Side-chain swaps in a minibinder against a bacterial histidine phosphatase family protein

The binder covers a mostly helical surface of its target, a bacterial protein of the histidine phosphatase family. Tryptophan, phenylalanine and leucine side chains lie across this surface, with loops and charged residues around them. The binder, 73 residues long, meets it with its second and third helices. All structures and binding effects here are model predictions, and experiments might show something different.

Target sequence: MLNKEELIKRMQQGGLIFYFRHASTEKDYADQTKADVNDGSTQRVLSEKGWHEAVQIGKAIRYYNIPVGDVMSSDYFRAWQTAWLAFGKYEKNSDFNFLPFENYTENQIDEMKLRVTPYLCRKPLKNKNNIIVAHDDPFEAATGIYPKPQGVCYVIKPINNKSFQILGRIGPKEW

Starting binder sequence: MITKKELLEKILEKAHAEYKKKMESGEITFKPKDIKVMDKFIEQLIANGKDDEEELEKMYKMFINAFAERDKN

Backbone model:
């Protein structure tokens, strides 16, 4: 797809969607299937590395004068915390939550895809870029792409109400 | 020996003082949500076992400095 310099120029023009996988977390058990979105003690914690990644993402966006519109996150602490550290705002939206299962049925994958896809197809307002901070599984369900590493940004162009184009990606260390 | 509740109260008090100091100096423009978001960060860290006051201080200072960078533009 586009290289970094071409991608940044397109992002500066607005009209795109940025889907971030939340920044790096501490190494913890995989007990997210029992996580409570309202209780941070049940969830994985952003690491110090993740804090630096989120702050650096925000600095880069401001440095490049990339216009920021709506910033949305999943309900999970690591997602809205990444959004807050990077952009100083967020609106929680449960459509970006992963389904709390270790292994997904085809119907569960389809459900995550149906929840996320409309936001990837929605044009931002006033030549701004809309930002989503969320998780690997909903993105993979919608796109077929596993987003790695944590903190990666996928840059998406909405085409129409049912389709989108992935223009490229920027890893957390690539800004 | 300090309980998690006592540690939380101590760290929140220090973090709020640092935020206020930055606000009064003009480095941060007050936003109503800043304190609530910072409190939830600190609460989560302590609930997940962070108990070193110096490390917690470094972490809330990093968080507060991110607000200052946001407002610097």
């Amino acid at each position: 797809m586009l290289n970094k310099e071409e991608l940044i120029k397109r992002m500066q023009q607005g009209g795109l969607i940025f889907y971030f996988r939340h920044a790096s977390t501490e190494k913890d058990y995989a007990d997210q299937t029992k996580a409570d979105v309202n209780d941070g003690s049940t969830q994985r914690v952003l690491s110090e590395k993740g804090w630096h990644e989120a702050v650096q993402i925000g600095k880069a966006i401001r440095y490049y004068n990339i216009p920021v519109g709506d910033v949305m996150s999943s309900d999970y602490f690591r997602a809205w915390q990444t959004a807050w550290l990077a952009f100083g705002k967020y609106e929680k939206n449960s459509d970006f939550n992963f389904l709390p299962f270790e292994n997904y049925t085809e119907n569960q994958i389809d459900e995550m895809k149906l929840r996320v896809t409309p936001y990837l197809c929605r044009k931002p307002l006033k030549n701004k870029n809309n930002i989503i901070v969320a998780h690997d599984d909903p993105f993979e369900a919608a796109t077929g792409i596993y987003p790695k590493p944590q903190g990666v940004c996928y840059v998406i162009k909405p085409i129409n109400n049912k389709s989108f184009q992935i223009l490229g990606r920027i890893g957390p260390k690539e800004w | 020996m300090i309980t998690k509740k006592e540690l939380l109260e101590k760290i929140l008090e220090k973090a709020h003082a640092e935020y206020k100091k930055k606000m009064e100096s003009g480095e941060i423009t007050f936003k109503p949500k800043d304190i609530k978001v910072m409190d939830k960060f600190i609460e989560q860290l302590i609930a997940n076992g962070k108990d070193d006051e110096e490390e917690l201080e470094k972490m809330y200072k990093m968080f507060i400095n991110a607000f200052a960078e946001r407002d610097k533009n």

In the starting complex, binder Phe41 and Phe63 both lie against target Trp51 and Leu85, and binder Val37 and Phe67 rest on target Trp84. Each round alters the binder and is compared with the baseline, the best design up to that point.

Round 1 swaps Lys40 to Asp, which is predicted to strengthen binding. The lysine lies against target Trp80, whereas the aspartate only grazes that ring and target Phe77. A short acidic side chain may suit the spot better than a long basic one, though the contacts show no clear reason. Asp40 enters the baseline.

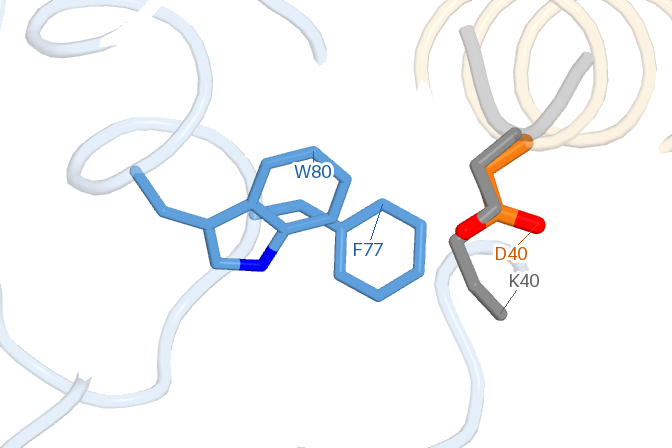
Lys40 to Asp beside target Phe77 and Trp80, with the old side chain in gray, the new one in orange and target residues in blue. In every panel, a dashed line is a polar contact in that particular model; the text goes by what most predictions agree on, which may be fewer bonds.

In round 2, Lys50 to Glu sends computed binding sharply down. No reliable pose is found for the variant. This loop lysine has no lasting contact with the target, so contacts do not explain the loss, but its positive charge may be useful near target Glu26.

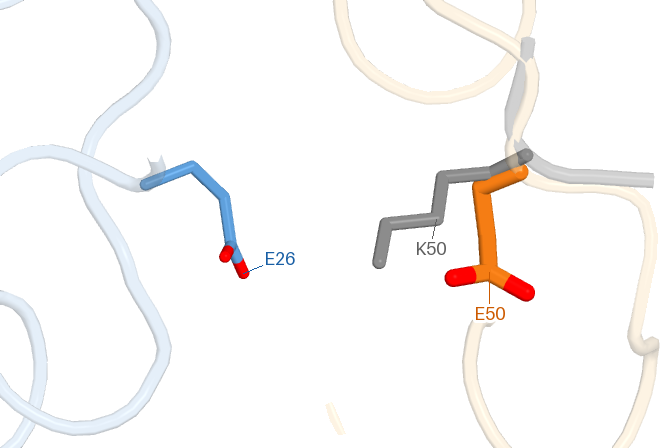
Lys50 to Glu, shown with target Glu26.

Round 3 pairs Gln44 to Lys with Ala66 to Ser and ranks far lower. The complex cannot be placed with confidence. Binder Gln44 normally sits against target Gly40, Val45 and Phe77 and hydrogen-bonds to target Gln81 and the Gly40 backbone, a snug site that may resist a charge. Binder Ala66 only brushes target Val55 and Leu85, but the two swaps cannot be separated.

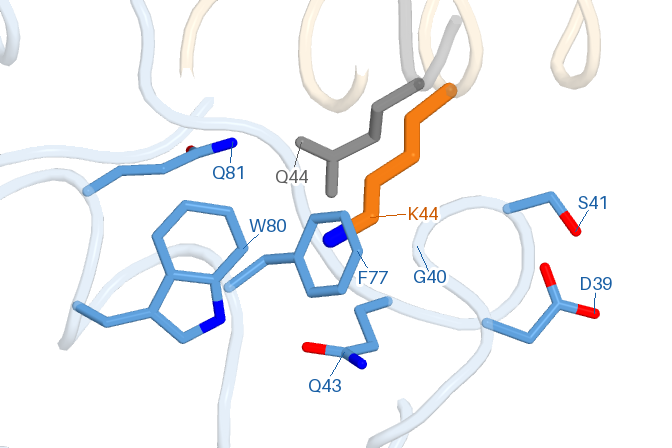
Gln44 to Lys, laid onto the baseline pose, near target Gly40, Phe77 and Gln81.

Gln44 to His and Phe67 to Tyr, in round 4, are predicted to destabilize the complex greatly. The pose is again uncertain. A rigid histidine may fit poorly between target Gly40 and Val45, while tyrosine adds a hydroxyl to the ring resting on target Trp84. Either could be responsible.

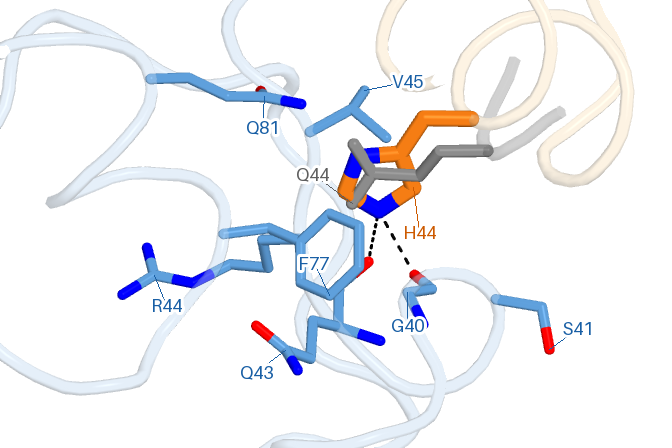
Gln44 to His among target Gly40, Val45, Phe77 and Gln81.

Round 5 swaps Phe67 to Leu, and computed binding stays about level. Leucine makes only glancing contact with target Trp84, where phenylalanine packs against it, so that ring pairing appears to contribute little. The baseline keeps Phe67.

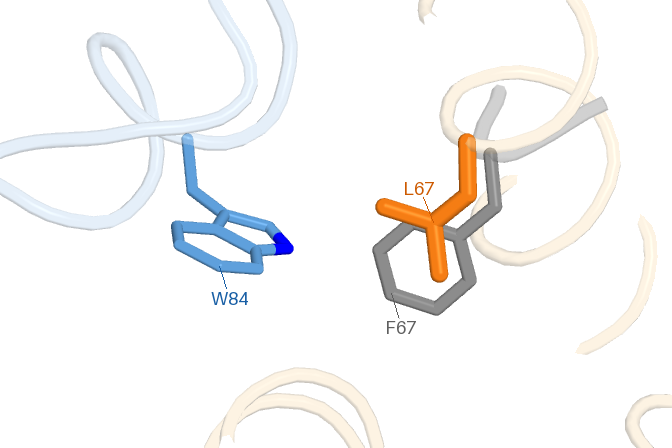
Phe67 to Leu next to target Trp84.

With Asp34 to Ile, Gln44 to Tyr and Lys50 to Tyr, the round 6 design is expected to be a much weaker binder. It has no dependable pose. Binder Asp34 has only slight contact with target Trp84 to lose. A bulky ring beside target Gly40 and the removal of the loop lysine are likelier causes, though neither is isolated.

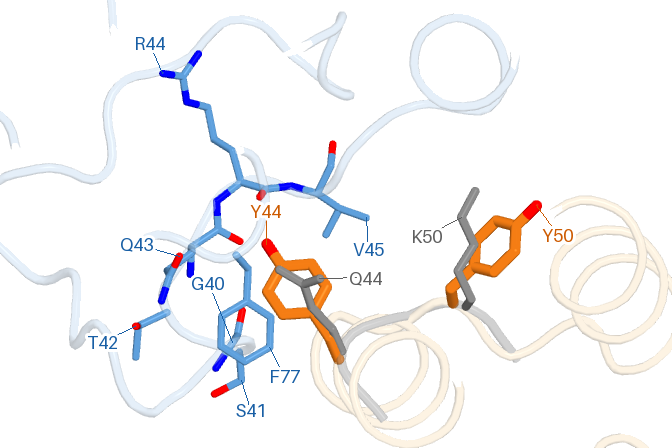
Gln44 to Tyr and Lys50 to Tyr, laid onto the baseline pose, with target Gly40, Ser41, Val45 and Phe77.

Round 7 combines Val37 to Phe, Gln44 to Ile and Met62 to Ser, and computed binding falls steeply. No trustworthy pose emerges. In the baseline, binder Val37 fits against target Trp80 and Trp84, where a phenylalanine could be crowded. The other swaps remove the glutamine's hydrogen bonds and shorten a side chain lying on target Glu48, Trp51 and His52. The result judges only the combination.

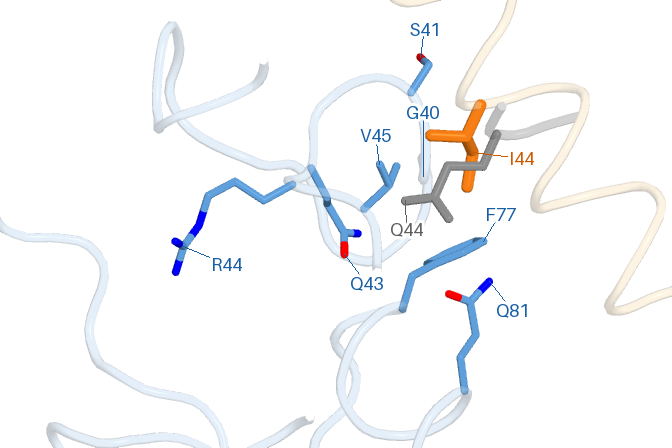
Gln44 to Ile with target Gly40, Val45, Phe77 and Gln81.

Ala66 to Gln, in round 8, is predicted to weaken binding. The glutamine reaches target Trp84 and Leu85 and hydrogen-bonds to the Leu85 backbone, much more than alanine does. However, binder Lys33 leaves target Trp84 and Tyr90, and binder Lys58 loses its salt bridge to target Glu48. The larger side chain seems to gain local contact at the expense of the wider fit.

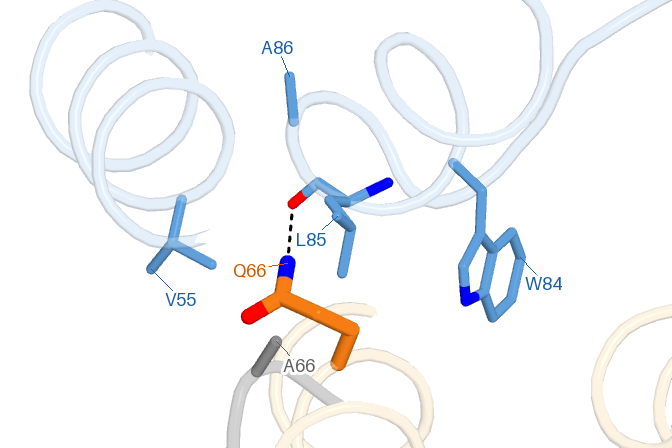
Ala66 to Gln near target Val55, Trp84 and Leu85.

Round 9 makes the swaps Lys33 to Val and Met59 to Arg, and the design ranks higher. Binder Val33 gives up the lysine's contacts with target Trp84 and Tyr90. Binder Arg59 keeps the methionine's contact with target Trp51, lies along target Glu48, forms a salt bridge with target Glu26 and hydrogen-bonds to the backbone of target Leu46. Arginine plausibly suits a place where an aromatic ring borders acidic residues, although its share of the gain is not isolated. Both swaps are carried forward.

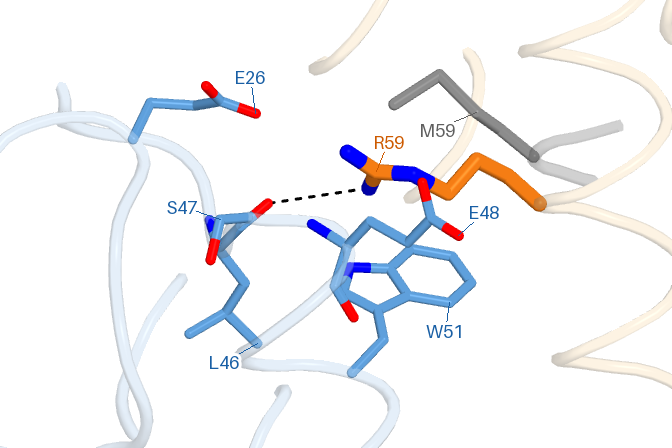
Met59 to Arg with target Glu26, Leu46, Glu48 and Trp51.

In round 10, Asp40 to Gln, Phe41 to Tyr and Arg70 to Met together lower computed binding. Binder Gln40 settles against target Trp80. Binder Tyr41 trades packing on target Trp51, Gln81 and Leu85 for a hydrogen bond to the backbone of target Leu46, while binder Arg59 loses its own bond to that backbone and its contact with Trp51. Binder Met70 touches target Gly88 but lacks the arginine's hydrogen bonds to the backbone of target Trp84 and Leu85. Any of these changes may contribute.

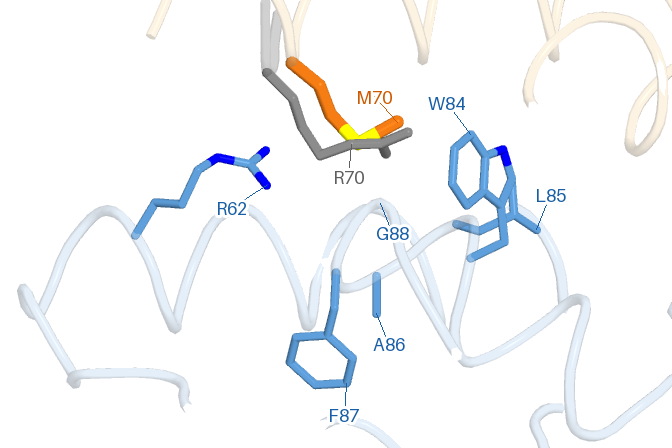
Arg70 to Met beside target Trp84, Leu85, Phe87 and Gly88.

Round 11 swaps Phe63 to Val and is predicted to stabilize the complex. The phenylalanine contacts target Trp84, whereas the valine contacts target Trp51. Binder Lys31 and Val33 now lie against Trp84, and binder Asp34 hydrogen-bonds to it, although binder Phe41 leaves target Gln81 and Leu85. The smaller side chain may let the binder settle differently around the tryptophans. Val63 joins the baseline.

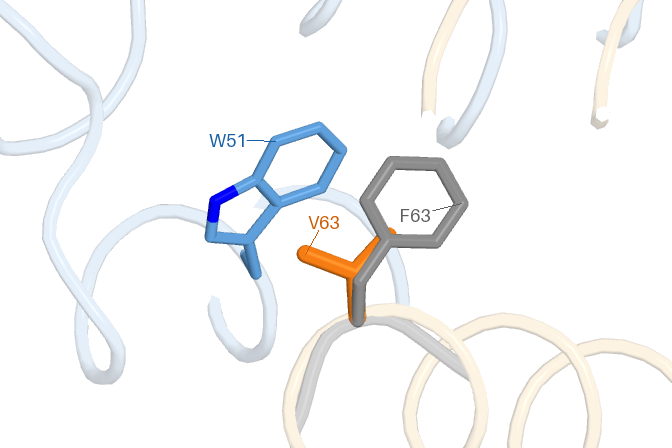
Phe63 to Val at target Trp51, with the old binder laid onto the new pose.

Phe41 to Val, Gln44 to Leu and Glu69 to Leu make up round 12, which ranks far lower. The pose becomes unreliable. The swaps remove a ring from target Val45 and Trp51, a hydrogen bond from the backbone of target Gly40, and a carboxylate that bonds to target His52 and Gln56. With all of these disturbed at once, no single cause can be named.

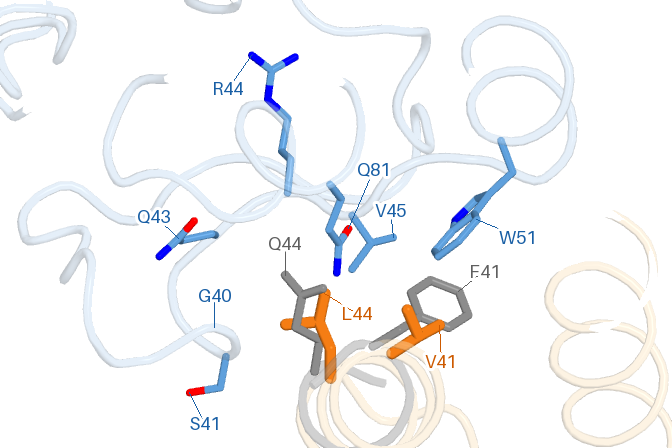
Gln44 to Leu and Phe41 to Val with target Gly40, Val45, Trp51 and Gln81.

Round 13 brings together Gln44 to Ile, Asn48 to Arg and Met62 to Ser, and the design is expected to be a much stronger binder. Binder Ile44 fits against target Gly40, Ser41, Val45 and Phe77, replacing a hydrogen bond with nonpolar packing. Binder Arg48 keeps the asparagine's contact with target Tyr29 but not its bond to the backbone of target Ser41. Binder Ser62 leaves target Trp51 and hydrogen-bonds to target His52, and binder Asp40 gains a hydrogen bond to target Gln81. All three swaps enter the baseline.

Ile44 and Ser62 also appear in round 7, so that poor result does not rule them out. The difference could lie in keeping Val37, adding Arg48 or the intervening changes to the baseline.

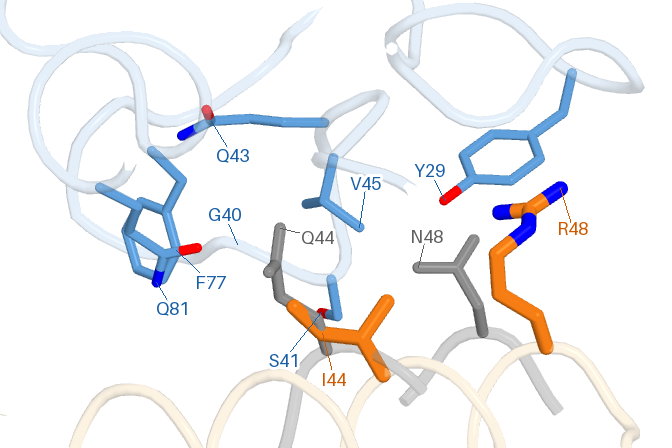
Gln44 to Ile and Asn48 to Arg with target Tyr29, Gly40, Ser41, Val45 and Phe77.

In round 14, Arg48 to His is predicted to weaken binding greatly. Histidine still touches target Tyr29 and adds a hydrogen bond to the backbone of target Gln43, while binder Ala66 loses contact with target Trp51. These modest changes hardly explain so large a drop. Arginine's flexibility and positive charge may matter beside the tyrosine ring.

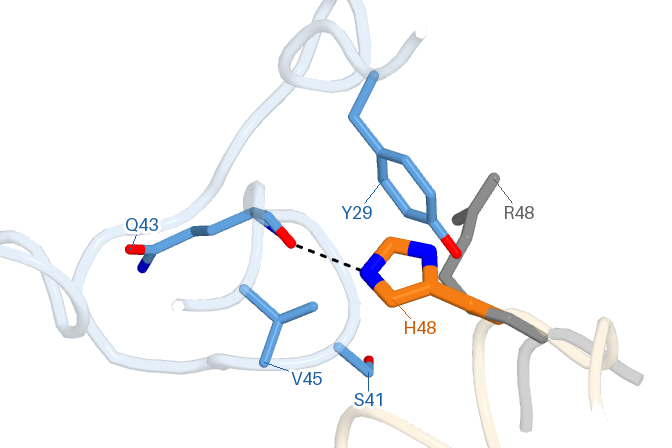
Arg48 to His near target Tyr29, Ser41, Gln43 and Val45.

Computed binding goes far down in round 15, which swaps Asp40 to Arg and Phe41 to Leu. The variant has no convincing pose. The aspartate lies against target Phe77 and bonds to target Gln81, a fit that a long cation is unlikely to copy. Leucine, meanwhile, offers less surface than phenylalanine to target Glu48 and Trp51. The two effects cannot be told apart.

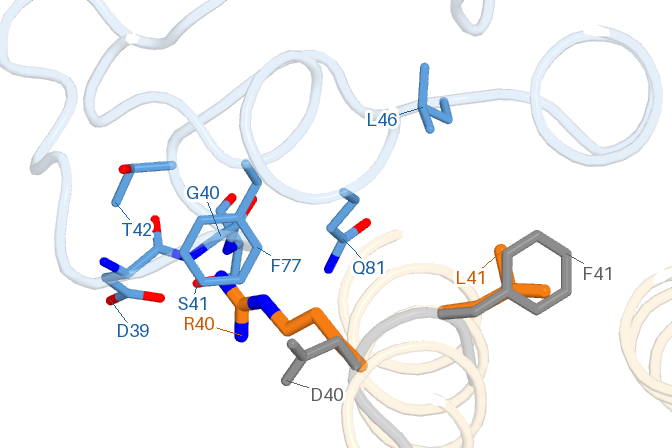
Asp40 to Arg and Phe41 to Leu, laid onto the baseline pose, near target Leu46, Phe77 and Gln81.

Round 16, with Ile44 to Leu and Lys72 to Pro, is predicted to destabilize the complex severely. The binder shifts, and its Leu44 meets target Glu26 instead of target Gly40, Ser41, Val45 and Phe77. Binder Arg59 loses its salt bridge to Glu26, and binder Asp40 leaves Phe77. Side-chain branching may matter at position 44, but proline, which gives up the lysine's faint contact with target Lys59 and restricts the backbone, could also contribute.

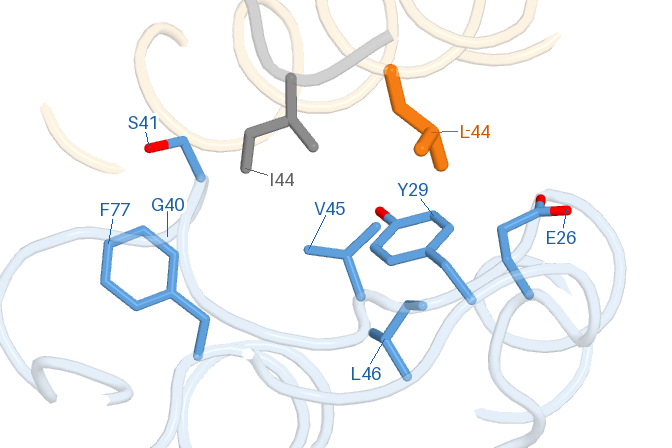
Ile44 to Leu with target Glu26, Gly40, Ser41, Val45 and Phe77.

Glu69 to Ala, in round 17, ranks far lower. Alanine keeps the backbone hydrogen bond to target Lys59 but loses the salt bridge to it and the packing on target Val55. Farther away, binder Lys36 leaves target Trp80 and binder Asp40 loses its bond to target Gln81. The glutamate probably anchors this end of the third helix.

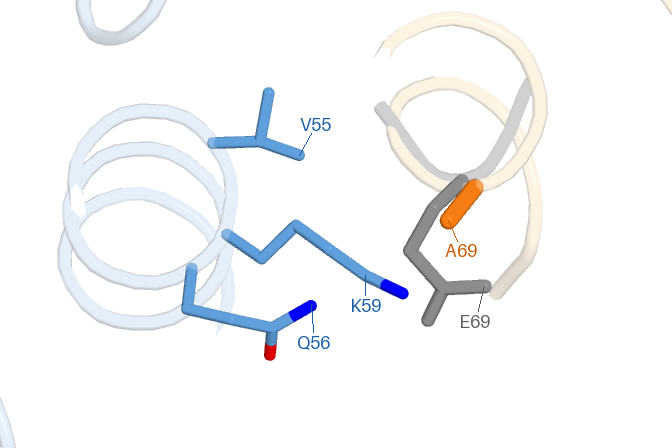
Glu69 to Ala beside target Val55, Gln56 and Lys59.

Round 18 swaps Arg48 to Phe, and the design is expected to be a much weaker binder. No pose is modelled with confidence. Phenylalanine could in principle stack on target Tyr29, but this result and the histidine swap both suggest that a rigid, uncharged ring is a poor substitute for arginine here.

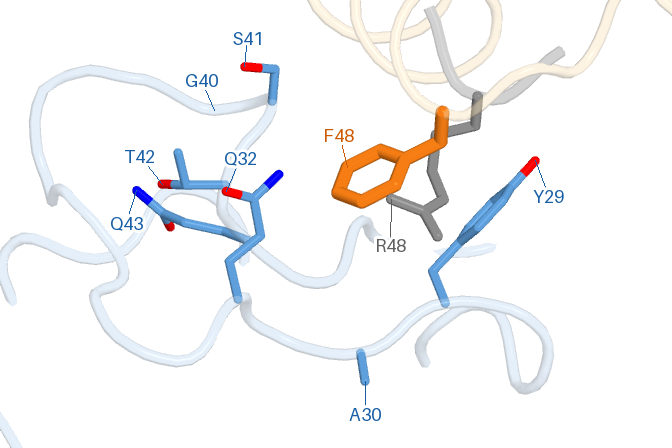
Arg48 to Phe near target Tyr29, Gln32, Ser41 and Gln43.

The best design overall is that of round 13, which ranks far higher than the start and has a confidently predicted interface. It carries Lys33 to Val, Lys40 to Asp, Gln44 to Ile, Asn48 to Arg, Met59 to Arg, Met62 to Ser and Phe63 to Val.

Final binder sequence: MITKKELLEKILEKAHAEYKKKMESGEITFKPVDIKVMDDFIEILIARGKDDEEELEKRYKSVINAFAERDKN

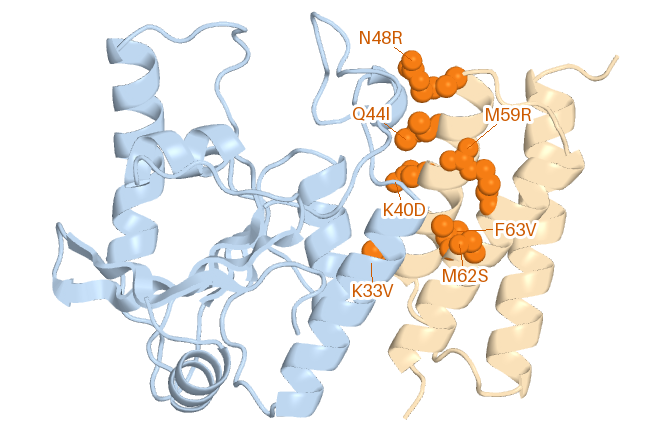
The final complex, with the target in pale blue, the binder in pale orange and side chains that differ from the start as orange spheres.

The predictions favor a binder that covers target Trp51, Trp80 and Trp84 with closely fitting nonpolar side chains: valine at binder positions 37 and 63, phenylalanine at 41 and alanine at 66. They favor isoleucine at binder position 44, against target Gly40, Val45 and Phe77. Around this core they favor binder Asp40 at target Gln81, binder Arg48 at target Tyr29, binder Arg59 between target Glu26 and Glu48, binder Ser62 at target His52 and binder Glu69 at target Lys59. Single swaps support the choices at binder positions 40, 48, 63, 66 and 69, while the others rest on combined swaps and modelled contacts.

The predictions argue against histidine or phenylalanine at binder position 48, glutamine at 66, loss of the carboxylate at 69 and an acid in place of Lys50. Less directly, they discourage replacing binder Phe41 or putting lysine, leucine or a ring at position 44. On this surface, an added hydrogen bond or a larger side chain is not enough to raise computed binding, and it can cost contacts elsewhere.